# Side-chain replacements in a minibinder against a DUF985 protein

The target is a DUF985 domain-containing protein from *Sporocytophaga*.

Target sequence: MKAEELINQLELEKHPEGGYFREIYRSESEIPESVLPGDYSGNRNYATSIYFLLTDKEFSAFHKIKSDEIWYYHQGNSIEIYMLSGKGLEVHKLGAQNGEHFQLLIPQNTWFGAKVVGEGYTLVSCMVAPGFSFDDFEIAKREDLLKLFPEQTTIIRELSR

Starting binder sequence: MRHLSRGERERERERKERDAEERAKKKAREFLDVYRDPGAGDEENQRIYDGFLEFFRRAAARQ

Co-folded model of the target and the binder:
């Protein structure tokens, strides 16, 4: 199935980081702000989940959220996920190939981006807990990220704007 | 714990809506700064900003 057909069938819309998404689950119950870590502003749902589709013609720009996020591979090309932290650069592959992951945890407060391997697209689901809010979302400015991770210039320039 | 009156609940809803609008505008400006081309004119920058603002308004309305 081609990427455009999936985008239409799943009713995906463009995501500001790159790629296409649609939220399919958001818990009705909330965690009160008073019991969330101190850097959250307001309550959060227990969890959220989206479809996310990325083509080889784009990338998921480096971004960070306050919550844990798990990516679940569904179909298509392998996808590389790049994580930047005080431990340096980690690169992980999701896909159906030998040695690739079907799911991957991206720990809270981790800068990460992604790109598709080869020509095609990847369809995943992304679960976030505590639930996603754009109030927690930071898109990387290239210059700021280069200052934080001066040894990782190549991938930062490739997956930032 | 004190119950909010009907008028107090309405004022709180309006404040939350204003706060959500300001957060959407702030996020749209943040993304404009990242996505705009150097040297782009005011008209192109406004178009980019308006697109992100509409997106973040919808995102805020969902929760």

All structures and binding changes described here are computed predictions rather than measurements.

## Contacts along the two helices

Put simply, K27R is predicted to make the binder hold the target less tightly than the starting design does. In the binder's first helix, K27 hydrogen-bonds to the backbone of target F134 and F137. Arginine instead rests against F134 and forms a salt bridge with target D135, apparently a poor exchange. The starting design remains the current lead.

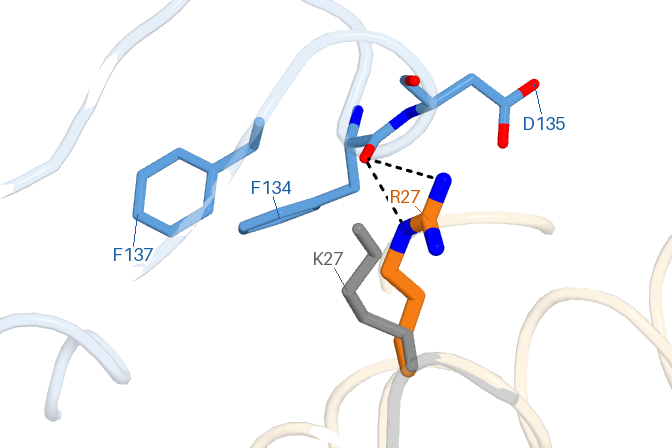
K27R near target F134, D135 and F137, with the old side chain gray, the new one orange and target residues blue. Throughout, dashed lines are the polar contacts of just the one model drawn; the text counts only contacts that most of the models share.

V34W is likely a wash for predicted binding, and is not kept. V34, also in the first helix, lies against target I139, K141 and R161. Tryptophan retains I139 and R161, reaches target A61 and hydrogen-bonds to the backbone of target A140. Binder D37 gains a salt bridge while binder Y35 trades its original hydrogen bonds for a backbone one, so gains and losses may cancel.

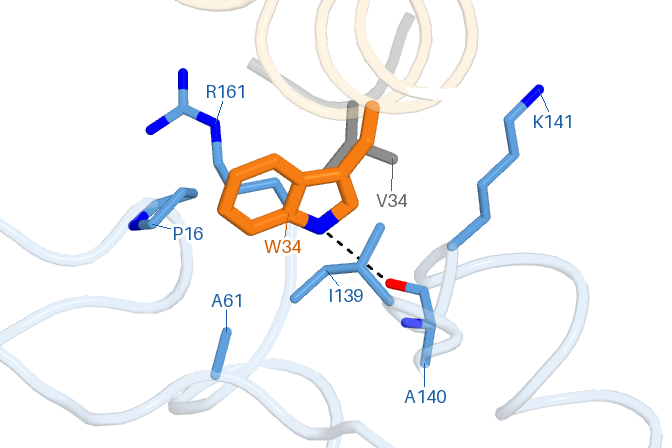
V34W with target A61, I139, A140, K141 and R161.

For F55D, the prediction is weakened binding relative to the current lead. From the second helix, F55 covers target P16, F21 and F134, whereas aspartate only grazes P16. A short, charged side chain probably cannot substitute for a ring on this hydrophobic patch.

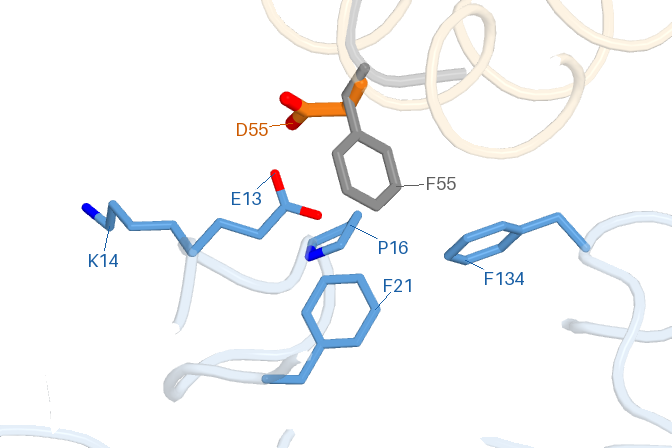
F55D with target P16, F21 and F134.

With K27M, modelled binding comes out weaker than for the current lead. Methionine touches target F134 but cannot donate hydrogen bonds to the target backbone. Both mutants at this position lose those bonds, suggesting that the placement of lysine's amino group matters.

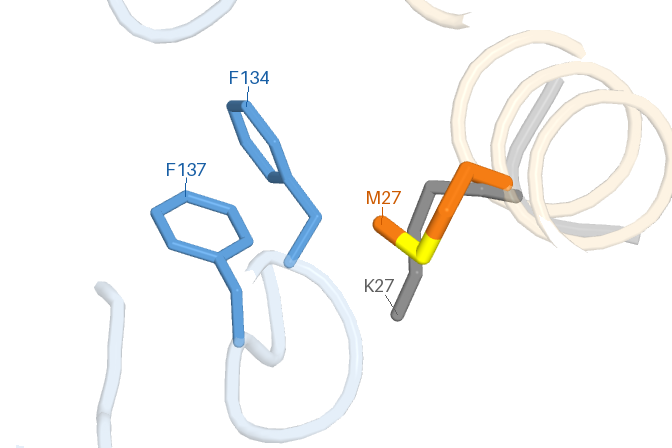
K27M with target F134 and F137.

F56Y is predicted to make the binder stick far less tightly. In the second helix, F56 contacts target P16 and F134, while tyrosine keeps only F134. Among other shifts, binder Y35 loses its hydrogen bond to target R161, and binder F55 leaves target F134. The added hydroxyl may be hard to accommodate in these nonpolar surroundings.

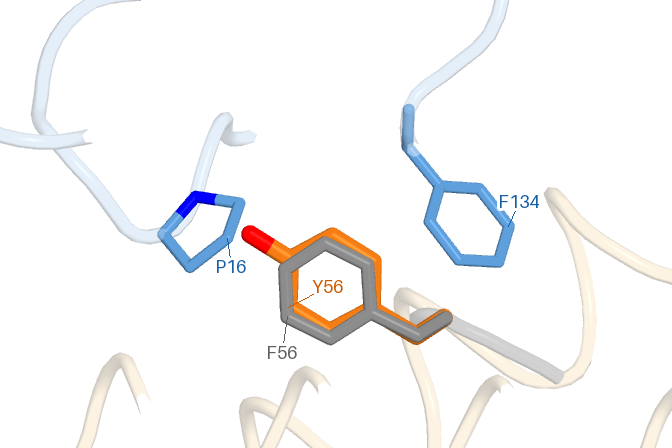
F56Y with target P16 and F134.

## The ends of the binder

R2K is likely neutral for computed binding, and is set aside. Neither residue makes lasting contact with the target from this loop near the binder's N-terminus.

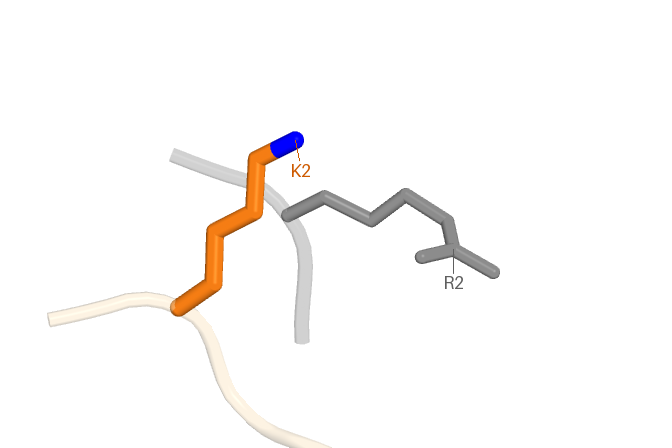
R2K, with the old binder laid onto the new pose and no target residue close enough to draw.

For A60F, the prediction is improved binding. Alanine, late in the second helix, has no stable partner, but phenylalanine reaches target F134 and D135. The extra packing seems to outweigh the loss of the salt bridge between binder R62 and target E13. This mutant becomes the current lead.

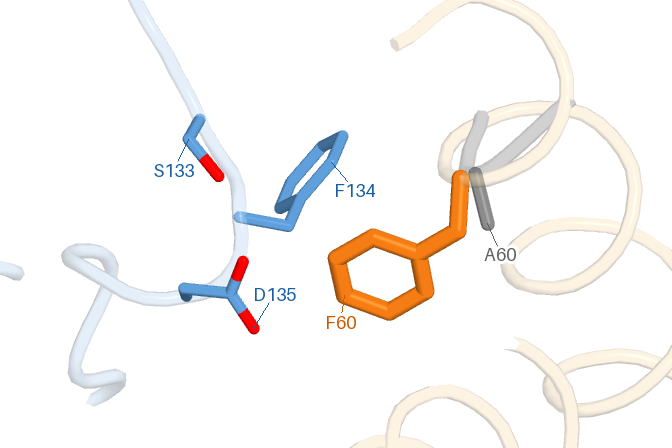
A60F with target S133, F134 and D135.

## Around target I139 and K141

With V34D, predicted binding comes out far weaker than for the current lead. Valine's packing against target I139, K141 and R161 dwindles to glancing contact. Although the latter two residues are positively charged, aspartate forms no salt bridge with them, and the loss of nonpolar surface probably dominates.

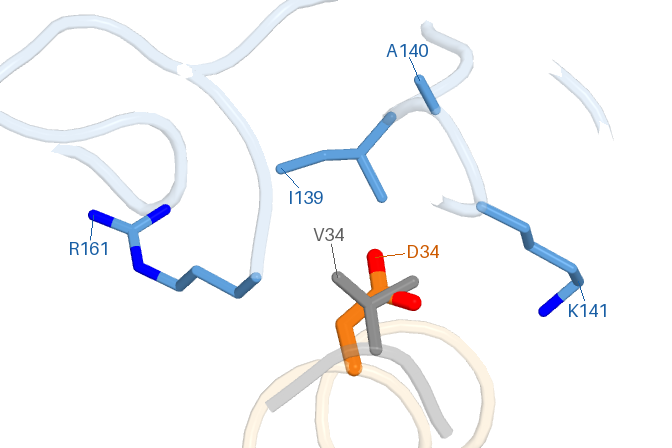
V34D with target I139, A140, K141 and R161.

Put simply, V34Q is expected to loosen binding greatly. Glutamine stays against target I139 but gives up K141 and R161. Because it is neutral, charge alone cannot explain the pattern at this position. Bulky tryptophan is tolerated, so hydrophobic character appears more important than size.

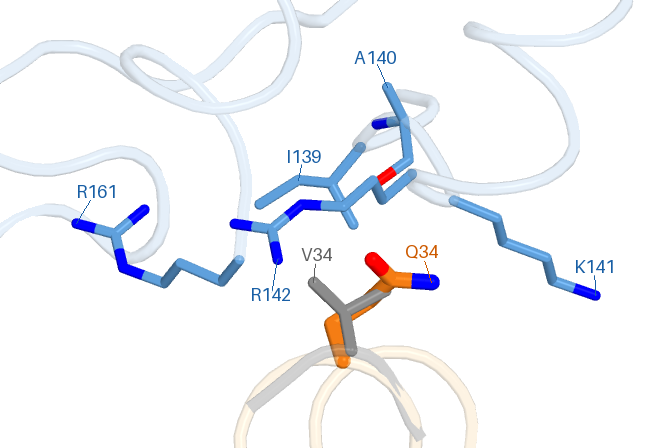
V34Q with target I139, K141 and R161.

D33N is likely a wash in the model, and is not carried forward. Both side chains merely brush target K141 from the first helix, and binder V34 gains contact with target A140. The negative charge seems to contribute little in this design.

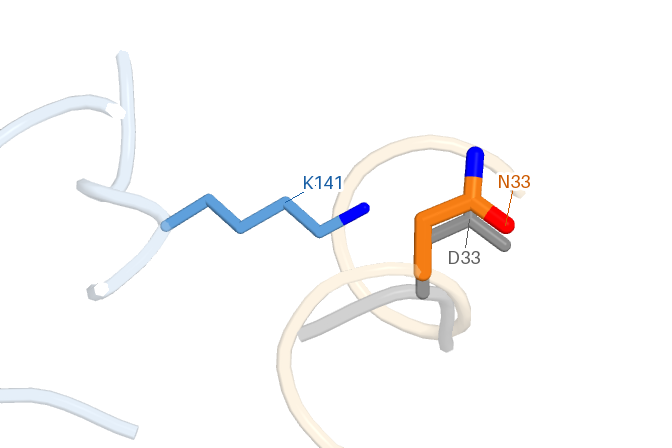
D33N with target K141.

## The rim and the hydrophobic centre

For R62K, predicted binding is essentially unchanged, and arginine is retained. In the current lead, this second-helix residue only skims target E13 and F21, so little is presumably lost when lysine makes no persistent contact.

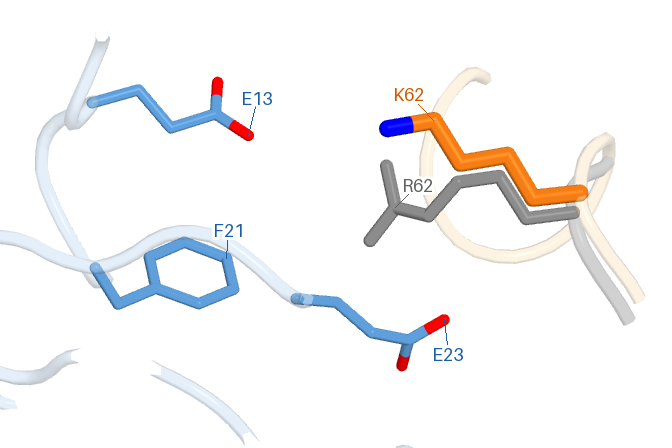
R62K with target E13, F21 and E23.

With F31Y, computed binding comes out far weaker than for the current lead. Either ring, projecting from the first helix, sits against target P16, F137 and I139, and binder Y35 even gains contact with I139. The contacts do not explain the drop, though burying a hydroxyl without a hydrogen-bond partner is a plausible cost.

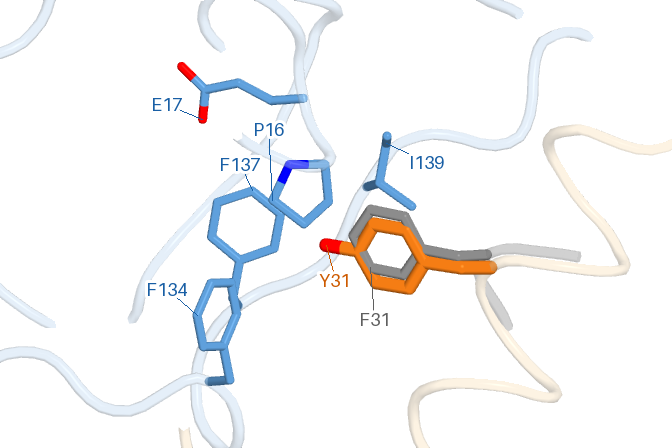
F31Y with target P16, F137 and I139.

A20I is predicted to make the binder stick more tightly. Neither alanine nor isoleucine steadily touches the target from this first-helix position, although binder R62 regains its salt bridge with target E13. The effect may be indirect, perhaps through the seating of the helices, but the contacts establish no mechanism. The current lead is now A20I/A60F.

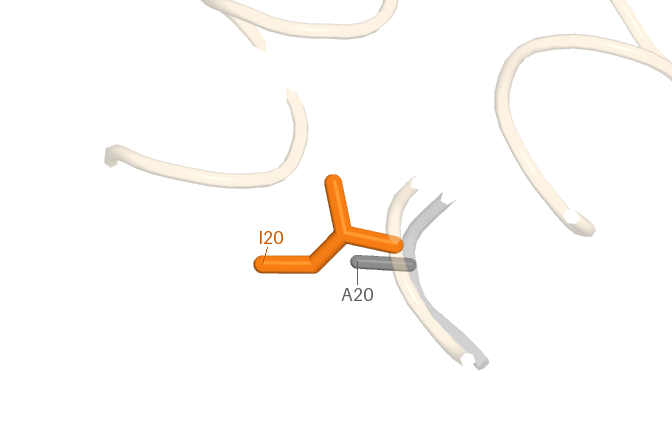
A20I, with no target residue close enough to draw.

## Around target P16, F134 and D135

F55N is likely a setback for predicted binding. Asparagine surrenders the ring's contacts with target P16, F21 and F134 and finds no stable alternative. As neutral asparagine and charged aspartate both fall short, lost hydrophobic packing is the simplest shared explanation.

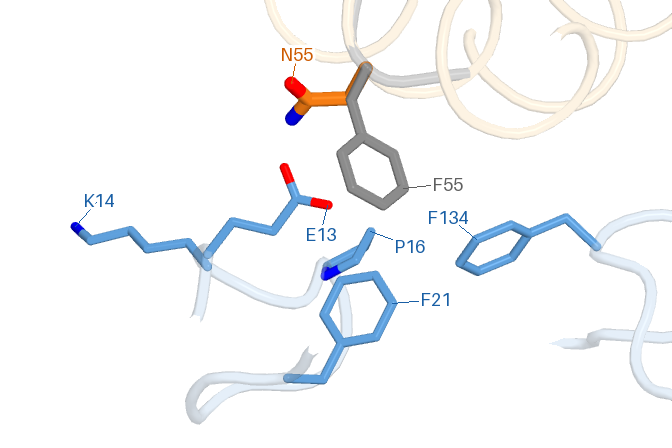
F55N with target P16, F21 and F134.

For F31L, the prediction is about the same binding as the current lead, which keeps phenylalanine. Leucine holds on to target P16 and I139 while losing F137. An aromatic ring thus appears dispensable here if the side chain remains large and nonpolar.

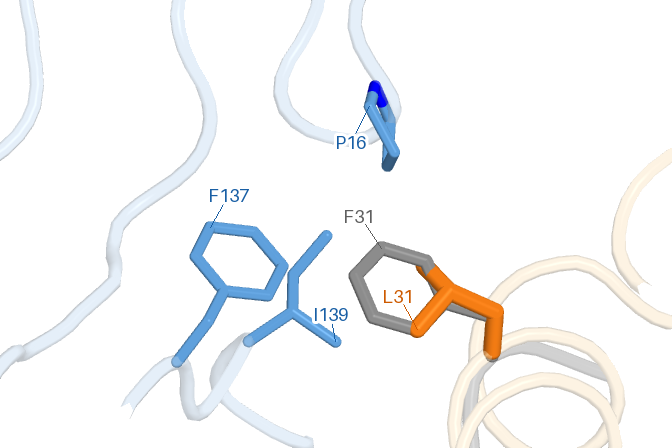
F31L with target P16, F137 and I139.

With F56L, modelled binding comes out about equal to the current lead, and the replacement is not adopted. Leucine keeps target F134 but loses P16. New packing by binder F31, Y35 and F55, against target F134, I139 and E13 respectively, may compensate. Losing P16 is therefore unlikely to account by itself for the earlier F56Y result.

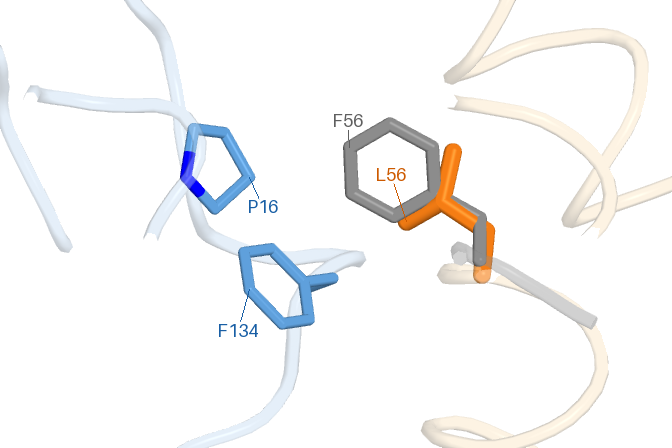
F56L with target P16 and F134.

F31Y, now made in A20I/A60F, is predicted to loosen binding again, though less severely. The ring still meets target P16, F137 and I139, and binder Y35 again picks up I139. The contacts reveal no cause, but the tolerance of leucine points to the hydroxyl as the liability.

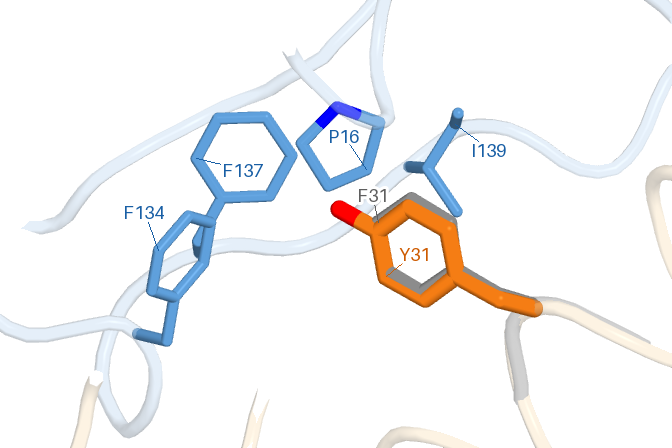
F31Y with target P16, F134, F137 and I139.

R23A is likely a step back in computed binding. From the first helix, R23 forms a salt bridge with target D135, which alanine scarcely reaches. A new hydrogen bond from binder Q63 to the backbone of target F134 seems insufficient to replace the charge pair.

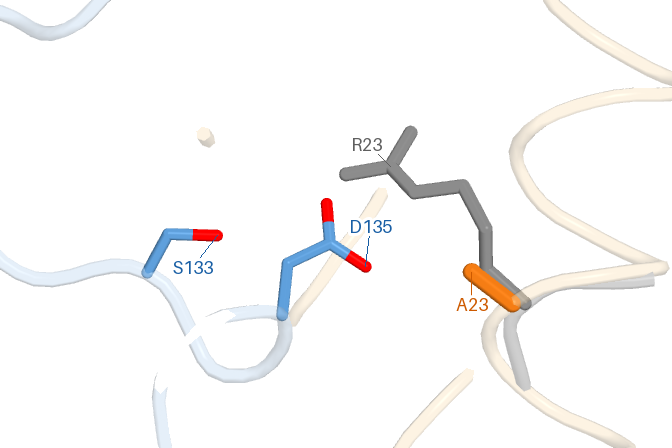
R23A with target S133 and D135.

For F56Y, repeated in A20I/A60F, the prediction is weakened binding, by a smaller margin than before. This time tyrosine preserves contact with both target P16 and F134, and binder Q63 gains a hydrogen bond to the F134 backbone. With no lost contact to explain the result, the polarity or bulk of the hydroxyl remains the likeliest cause.

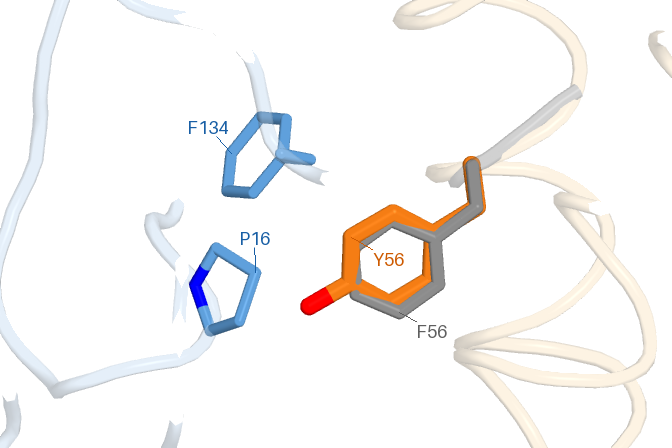
F56Y with target P16 and F134.

## The interface as a whole

The best design is A20I/A60F, which is predicted to bind far better than the starting design, with a confidently modelled interface.

Final binder sequence: MRHLSRGERERERERKERDIEERAKKKAREFLDVYRDPGAGDEENQRIYDGFLEFFRRAFARQ

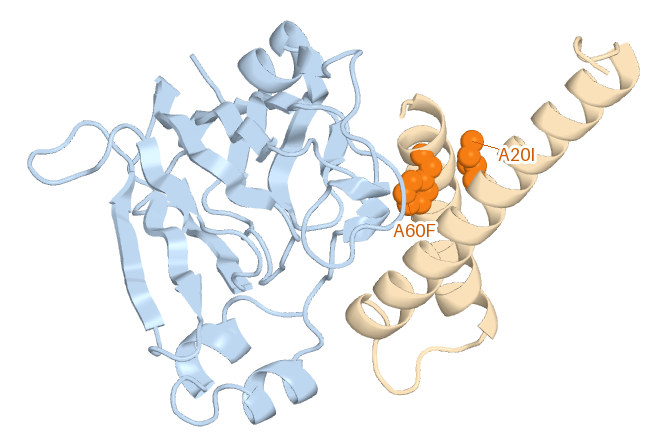
The final complex, with the target pale blue, the binder pale orange and the side chains introduced by A20I/A60F as orange spheres.

The predictions favor a binder that covers target P16, F21, F134, F137 and I139 with hydrophobic side chains. Binder positions 31 and 56 accept phenylalanine or leucine, and position 34 accepts valine or tryptophan. Phenylalanine is favored at 55, and at 60, where it extends the packing around target F134. Isoleucine is preferred to alanine at binder position 20, for reasons that remain uncertain.

Around this centre, the predictions favor binder K27 for its hydrogen bonds to the target backbone and binder R23 for its salt bridge with target D135. Binder Y35, F52, R58 and A59 also make contacts, but their preferences are untested, while conservative replacements at 2, 33 and 62 change little. The choices to avoid in the binder are tyrosine at 31 or 56, acidic or amide side chains at 34 or 55, arginine or methionine at 27, and truncation of R23.